# Replacing side chains on a minibinder for MraZ

A tyrosine, with its broad ring and polar hydroxyl, sat on one of the helices of this site on MraZ, a transcriptional regulator from Actinomycetota. Charged and hydrophobic side chains shared the site with it.

Target sequence: MRRRFRSKAGSRPAPGDGAEGLRRGEKWSKVGIRGRGHESLMFYGEYEHTVDEKNRLTLPARFRHALASGVVLARGIERNIDVFPSESWHDNVGRIAELDSLTREAREMKRYVFAGAAVAELDRQGRVLVPPHLGEHAGLGKEVVVAGVHDHIEIWDRAEWAAHLSAIEGSAGDVAERLADKRG

Starting minibinder: MKKVMTEEQFMAKMAHKLMKRSKKEMGKSKDKKKFEKEFLKEFKKEKKEWRKEYKEYLKEAKQ

Predicted structure:
Amino acid sequence: MRRRFRSKAGSRPAPGDGAEGLRRGEKWSKVGIRGRGHESLMFYGEYEHTVDEKNRLTLPARFRHALASGVVLARGIERNIDVFPSESWHDNVGRIAELDSLTREAREMKRYVFAGAAVAELDRQGRVLVPPHLGEHAGLGKEVVVAGVHDHIEIWDRAEWAAHLSAIEGSAGDVAERLADKRG
Amino acid sequence: MKKVMTEEQFMAKMAHKLMKRSKKEMGKSKDKKKFEKEFLKEFKKEKKEWRKEYKEYLKEAKQ
Repeated sequence: MRRRFRSKAGSRPAPGDGAEGLRRGEKWSKVGIRGRGHESLMFYGEYEHTVDEKNRLTLPARFRHALASGVVLARGIERNIDVFPSESWHDNVGRIAELDSLTREAREMKRYVFAGAAVAELDRQGRVLVPPHLGEHAGLGKEVVVAGVHDHIEIWDRAEWAAHLSAIEGSAGDVAERLADKRG
Repeated sequence: MKKVMTEEQFMAKMAHKLMKRSKKEMGKSKDKKKFEKEFLKEFKKEKKEWRKEYKEYLKEAKQ
């Protein structure tokens, strides 16, 4: 689970100033890593936000620069929504998109990877529309957690997020046993 | 009580995991046809195994 690396001053969940008053230290959410072109875009931290009556979700301000050129929302592996910068999405799935659709396997793979994905842009207030089918997949209510997980963002229902964290703590042994076989 | 995934959801999850595991090879291969053949061959093979895993998943979810 991605907990914030730690900044200072007031720590989790509202970490205060980290390395003390400058971008680089207040808290890891203020580390200033975003925008480095060659490095992968890096997203960190948990932020509590709400979905409005029009199914729009305001994204944390510190994530918006990296998302300014567009985003792709897709089903997460868990009960969550993944949000990728459009460039990152295209880089990751471009070879799949180019599979020859004349084969059944190519069509099935494309269906699994691309079905349900939605291309979107942030509005001027940094909001993104959450498609209903993705909200249903994630079980989203009004209160959500937006979590940076290094190369993309996850959107979770707040209660689901808490339950997920609790389940991880309770089932770490079970997961380790299942993975002991290199089968995952 | 946890929601039980449908077979389609389970297969999509597994396909996404396969895509992520193959990411390095996708970026590395310059021979498009070779990449396609190998990837789709692996996908076809894994699909059979994933369907068996789904049946086990259902048995565990009913416990």

All structures and binding effects described here were predicted by computation, not measured in a laboratory. The 63-residue starting design had no reliably predicted pose. Each mutant was built from the best design so far and compared with it. Residues belong to the binder unless identified as the target's.

## A12S

A12, in helix 1, had no contacts that could be assigned with confidence. Replacing it with serine was computed to be favorable. A pose emerged with S12 against target Y112, suggesting that a small polar side chain fitted beside the ring. A12S was kept.

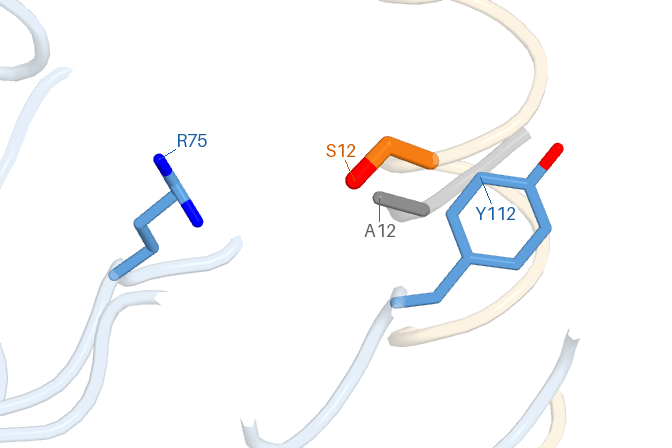
A12S beside target R75 and Y112, with the old side chain gray, the new one orange and target residues blue. Here and below, any dashes link polar atoms that lie close in one sampled model; only those that persist from model to model count as bonds in the text.

## K17A and M26R

In helix 1, K17 grazed target I77, while M26 lay against target R95 and I96 and hydrogen-bonded to R95 through its backbone. The mutant underperformed in silico, and its pose was uncertain. Arginine may have been repelled by target R95, or alanine may have been too short to reach target I77. Neither was kept.

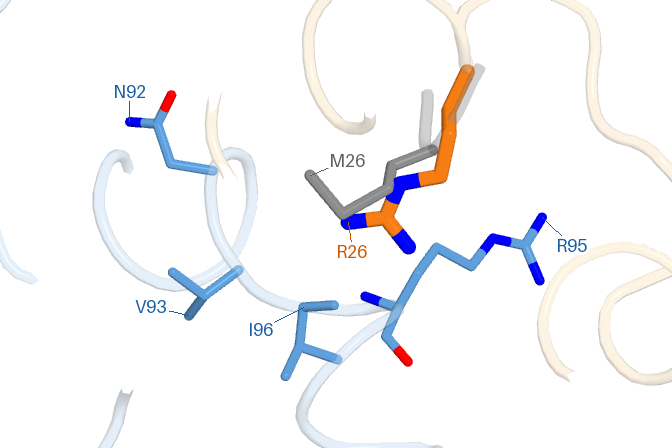
M26R overlaid on the earlier pose, near target N92, V93, R95 and I96.

## E8Q, H16R and F39Y

E8 brushed target Y112, and H16 lightly touched target R75, I77, Y112 and V113. F39, in helix 2, rested on target I96, L99 and M109. The modelled interaction got weaker, leaving no dependable pose, and the set was dropped. Adding a hydroxyl in a hydrophobic patch, or a positive charge near target R75, could have been costly.

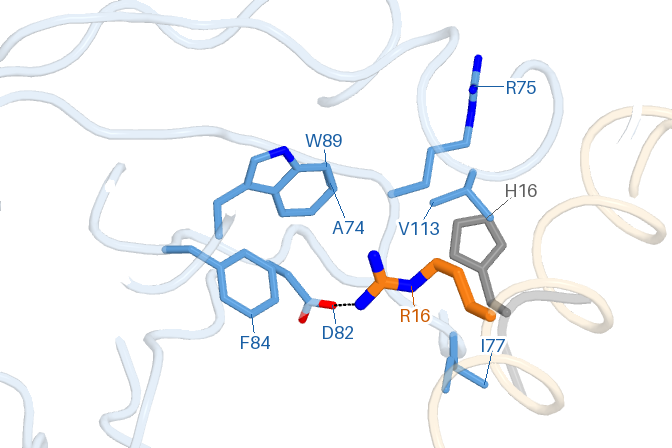
H16R among target R75, I77, D82 and V113.

## F35H and E36G

F35 leaned on target R95. Its helix 2 neighbor E36 contacted target L99 and D100, hydrogen-bonding to the D100 backbone despite their like charges. This mutant was expected to be a much weaker binder and was discarded. It could not be placed reliably, perhaps because glycine removed those side-chain contacts and loosened the helix, while histidine offered less hydrophobic surface.

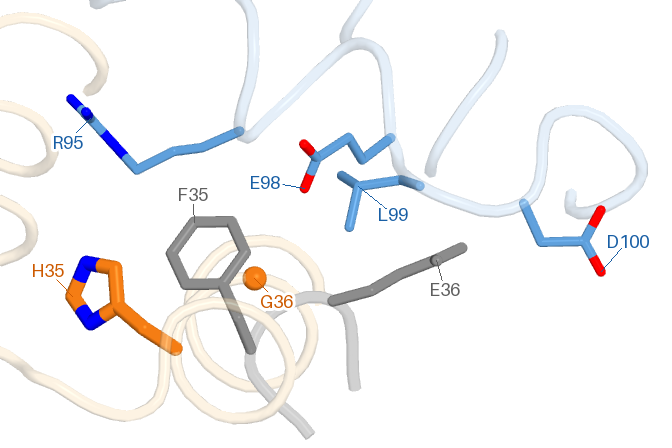
F35H and E36G near target R95, E98, L99 and D100.

## L18F

L18, in helix 1, made only glancing contact with target M109. Phenylalanine was computed to be strongly unfavorable, and leucine stayed. With no trustworthy pose, the cause was unclear, though the larger ring may not have fitted these particular surroundings.

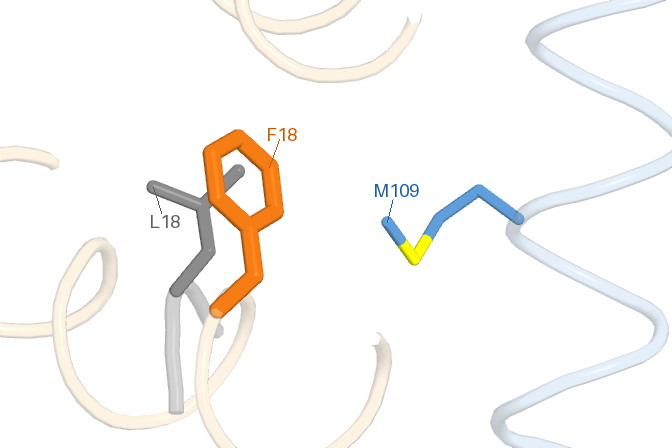
L18F beside target M109.

## K23L

K23, in helix 1, formed a hydrogen bond with target N92 and a salt bridge with target D151. The modelled interaction was essentially unchanged. Leucine settled against target R95 and I96, and the backbone hydrogen bond to R95 passed from M26 to G27. Nonpolar contact apparently offset the lost polar bonds, but the replacement was not adopted here.

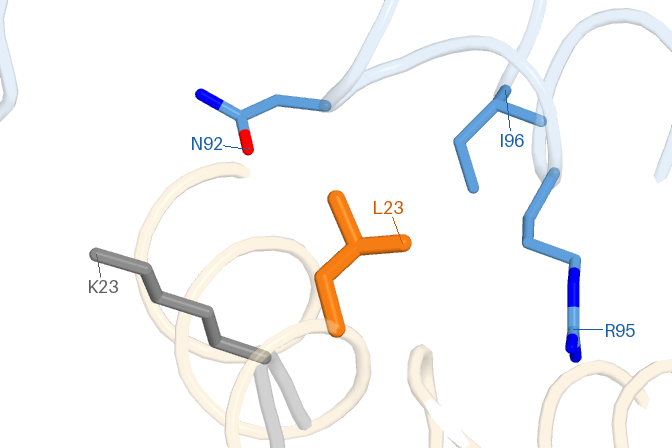
K23L near target N92, R95 and I96, with the old binder overlaid on the new pose.

## K13M and K23L

K13, in helix 1, lay against target I77, and K23 still bonded to target N92 and D151. This pair outperformed in silico and was kept. M13 retained the contact with target I77, L23 met target N92 and R95, and G27 again took over the backbone bond. Since K23L alone was neutral, the gain pointed to methionine, at least alongside L23. An uncharged chain plausibly suited the isoleucine better.

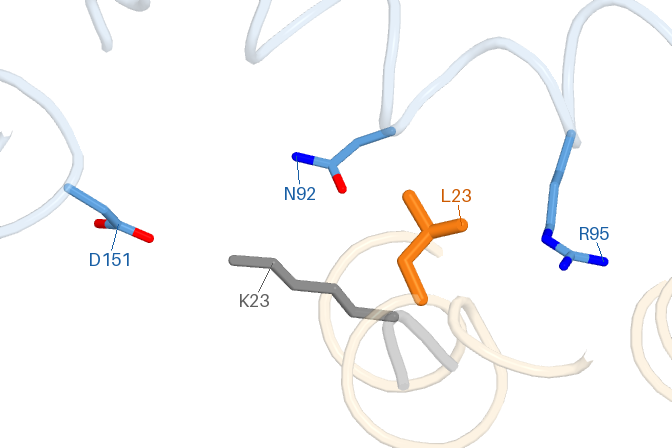
K23L with target N92, R95 and D151.

## K20R and E25N

K20 just reached target H152, while E25, also in helix 1, had no lasting target contact. The modelled interface improved, and both were carried forward. R20 lay on target I77 and formed a salt bridge with target D82, whereas N25 made no stable contact. Elsewhere, the K3 backbone hydrogen-bonded to target R79, M5 met that same arginine, and M13 reached target E78. The new salt bridge was a plausible cause, although K20R was not tested alone.

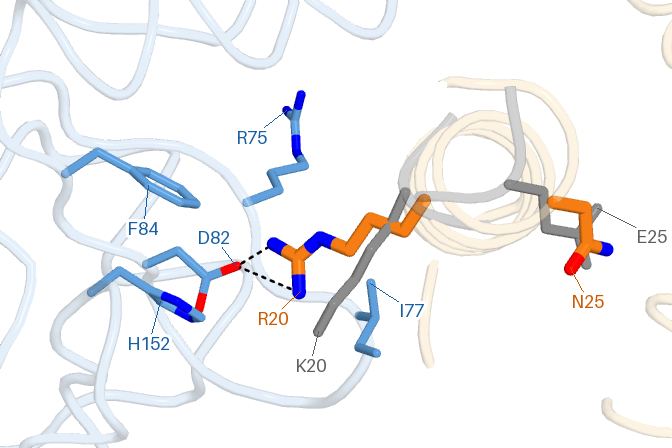
K20R and E25N, with target R75, I77, D82, F84 and H152.

## L18S

L18 still only skimmed target M109. With serine there, the modelled interface deteriorated sharply and the pose became uncertain, so leucine remained. So light a contact hardly explained the loss; position 18 may also have supported the binder's own fold.

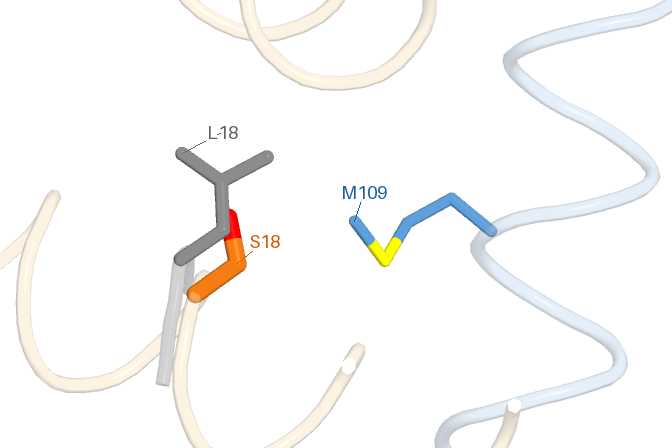
L18S next to target M109.

## R20E, D31E and K44Y

R20 contacted target I77 and paired with target D82. D31, in the connecting loop, grazed target R95, and K44, in helix 2, touched target E105. The mutant underperformed badly in silico, lacked a credible pose and was dropped. Glutamate at 20 would have faced another acid, and tyrosine at 44 removed a positive charge beside one, so either could have contributed.

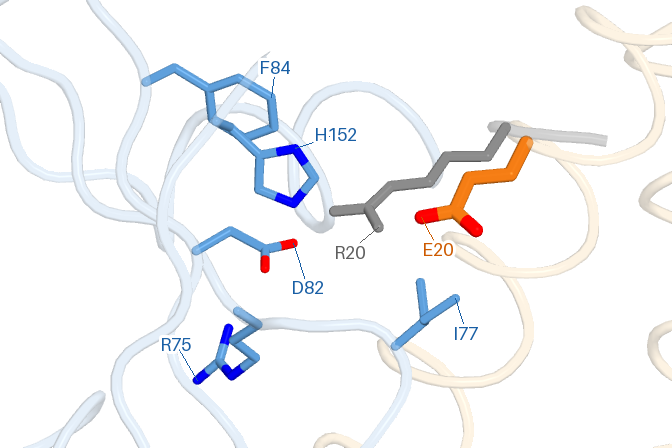
R20E overlaid on the earlier pose, near target R75, I77, D82 and H152.

## M11V and K32T

M11, in helix 1, rested on target Y112, and K32, in helix 2, on target E98. The modelled interaction got much weaker, with no reliable placement, and neither replacement survived. Both introduced short, beta-branched side chains, which may have fallen short of their partners and suited the helices less well.

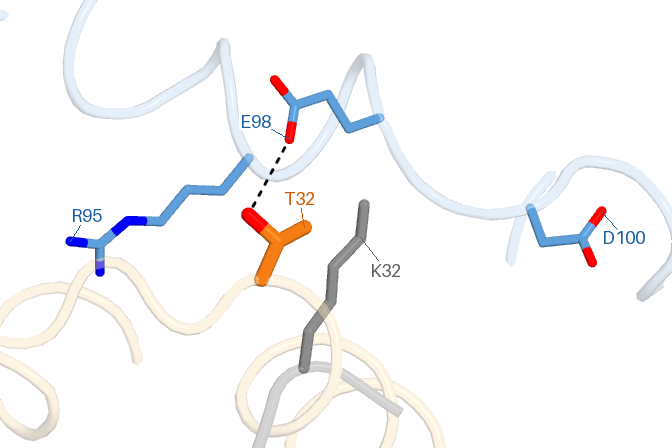
K32T near target R95, E98 and D100.

## M5D, H16Y and F43I

M5, in the N-terminal loop, contacted target R79, and H16 retained its light contacts around target Y112. F43, in helix 2, covered target E105, E108, M109 and Y112. The combination was computed to be highly unfavorable and was set aside. No clear pose remained. Losing the broad ring at 43 or crowding position 16 were possible causes.

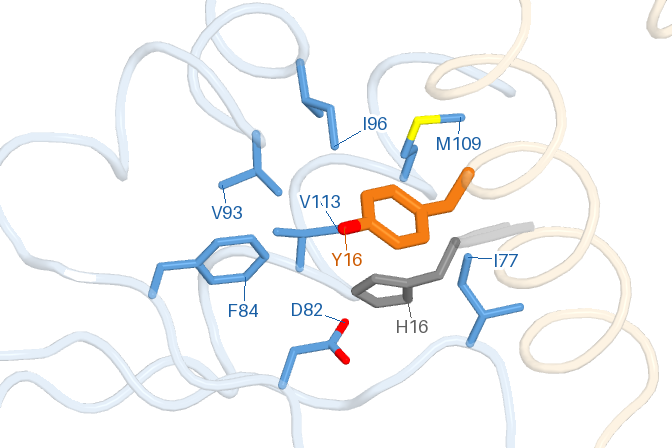
H16Y among target I77, D82, F84 and V113.

## K17S

K17 by now lay firmly against target I77. The serine mutant was expected to be a far weaker binder, and its position on the target was unresolved. Lysine stayed. Its long hydrocarbon stem probably covered the isoleucine in a way that serine, like the earlier alanine, could not.

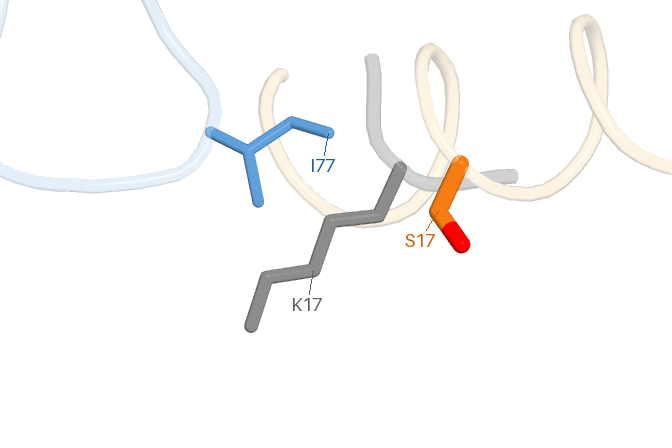
K17S beside target I77.

## F10W, H16N, M26E and S29F

In helix 1, F10 had no persistent target contact, H16 brushed target R75, I77, Y112 and V113, and M26 grazed target R95. The backbone of loop residue S29 hydrogen-bonded to that arginine. The modelled interaction got stronger, and all four were kept.

N16 hydrogen-bonded to the backbone of target Y112, and E26 lay against target R95 in a salt bridge. Neither W10 nor F29 held a target contact, and K32 stopped packing against target E98. The new polar bonds may have helped, but no single replacement could be credited.

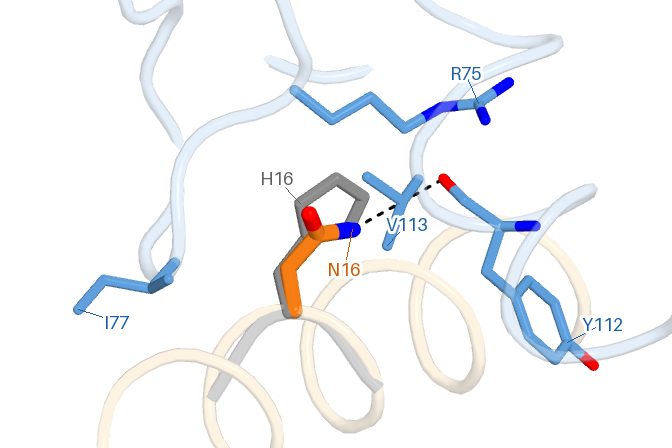
H16N with target R75, I77, Y112 and V113.

## M14E, L18F and K45E

M14 in helix 1 and K45 in helix 2 had no consistent target contacts, while L18 skimmed target M109. The mutant outperformed in silico and became the best design so far.

Neither glutamate engaged the target, but F18 and M19 now packed against target M109. L23 reached target I96, and Q9 hydrogen-bonded to the backbone of target H137. S12 lost a hydrogen bond to target R75, and A15 left target M109. Because L18F alone had been strongly unfavorable in an earlier design, its effect seemed to depend on the replacements around it.

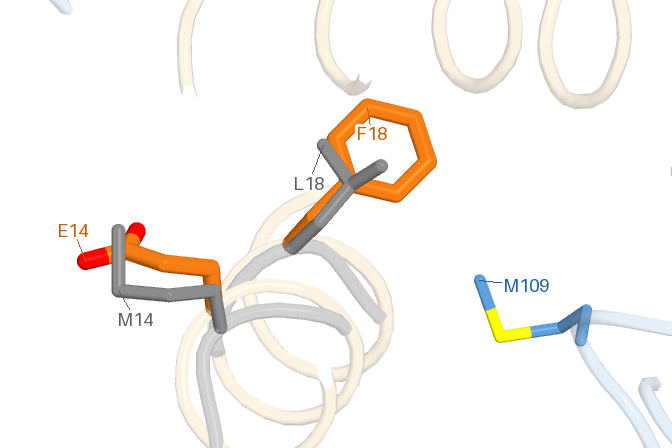
L18F and M14E, with target M109.

## E26A and E36D

E26 and E36 both formed salt bridges with target R95, and E36 also touched target L99 and the backbone of target D100. The modelled interface held about level, so the pair was not adopted. A26 made no lasting contact. D36 kept the salt bridge and the L99 contact but lost the backbone hydrogen bond, while K32 moved against target R95 despite their like charges. One acidic partner may have been enough for that arginine.

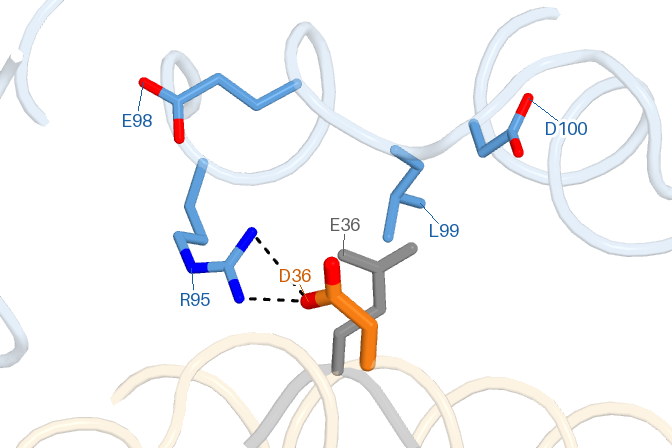
E36D near target R95, E98, L99 and D100.

## N16H, K17Q and F18L

N16 bonded to the backbone of target Y112, K17 lay on target I77, and F18 on target M109. The modelled interface deteriorated greatly, and the set was rejected. In a shifted pose, Q17 still met target I77, but H16 and L18 made only faint contacts. A15 regained target M109, while Q9, M19 and L23 lost their links to target H137, M109 and I96, respectively. These neighboring positions may have set the seating of helix 1 together.

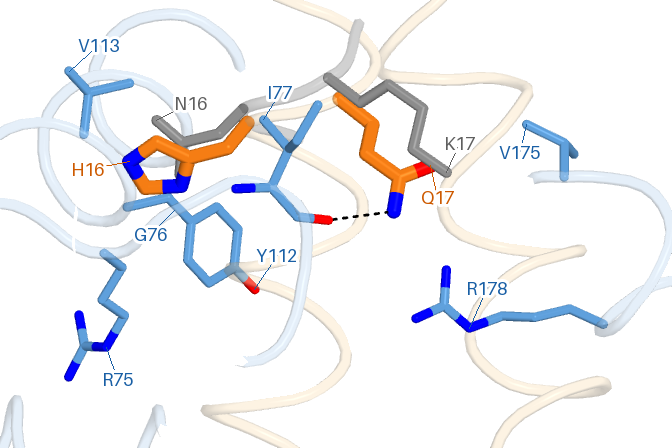
N16H and K17Q near target R75, I77, Y112 and V113.

## N16Y and E36R

N16 held its hydrogen bond to target Y112, and E36 engaged target R95, L99 and D100. This mutant was expected to be a much weaker binder and was not kept. The pose moved: Y16 met target A74, R75 and G76 and hydrogen-bonded to target D82. R36 paired with target E98 and, along with L40, touched target L99. However, K3, Q9 and M13 lost their links to target R79, H137 and I77, respectively. The larger side chains seemingly found new partners at the expense of established ones.

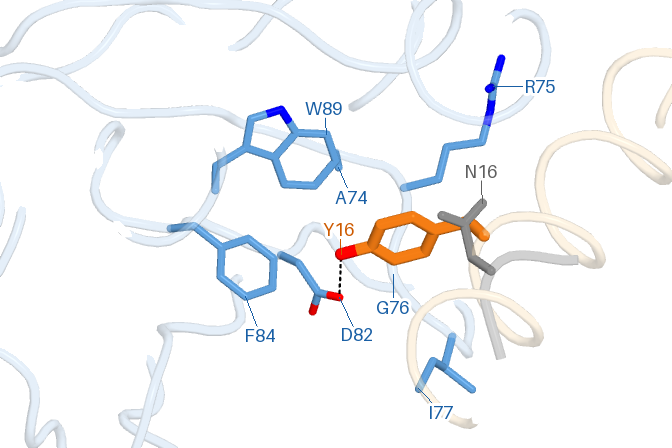
N16Y among target A74, R75, G76 and D82.

## What the predictions favored

The best design overall was the one completed by M14E, L18F and K45E. It carried A12S, K13M, K23L, K20R, E25N, F10W, H16N, M26E and S29F from earlier mutants. It far outperformed the start in silico, with a confidently predicted interface.

Final minibinder: MKKVMTEEQWMSMEANKFMRRSLKNEGKFKDKKKFEKEFLKEFKEEKKEWRKEYKEYLKEAKQ

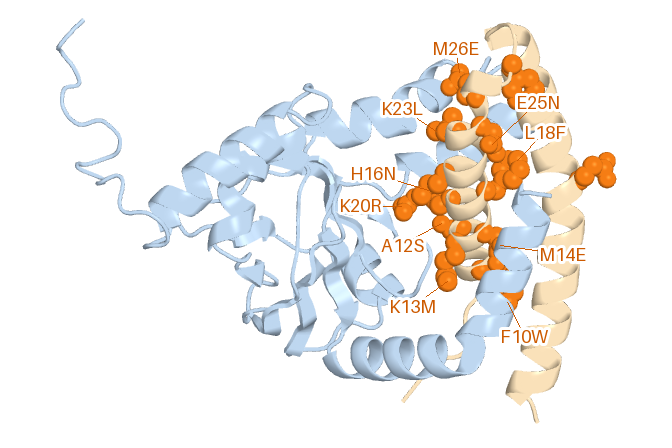
The final complex, with the target pale blue, the binder pale orange and side chains that differ from the start as orange spheres.

The predictions favored hydrophobic coverage of the target's helices. F18, M19, F39 and F43 gathered around target M109, with M19, L23 and F39 on target I96. Target Y112 accepted the long M11, the aromatic F43 and the small S12 and A15, while the compact amide of N16 bonded to its backbone. Target I77 was best served by the long side chains of M13, K17 and R20.

Complementary charges surrounded this core. R20 paired with target D82, and K2, K32 and K47 with target E160, E98 and E108, respectively. Target R95 took the ring of F35 and acids at 26 and 36, though one acid appeared sufficient.

The clearest things to avoid were serine at 17 or 18, each computed to be strongly unfavorable alone, while phenylalanine at 18 was favored only in the later setting. On less certain evidence from combined replacements, the predictions also disfavored bulky residues at 16, charge reversal at 20 or 36, glycine at 36, and the loss of methionine at 11 or phenylalanine at 35, 39 or 43.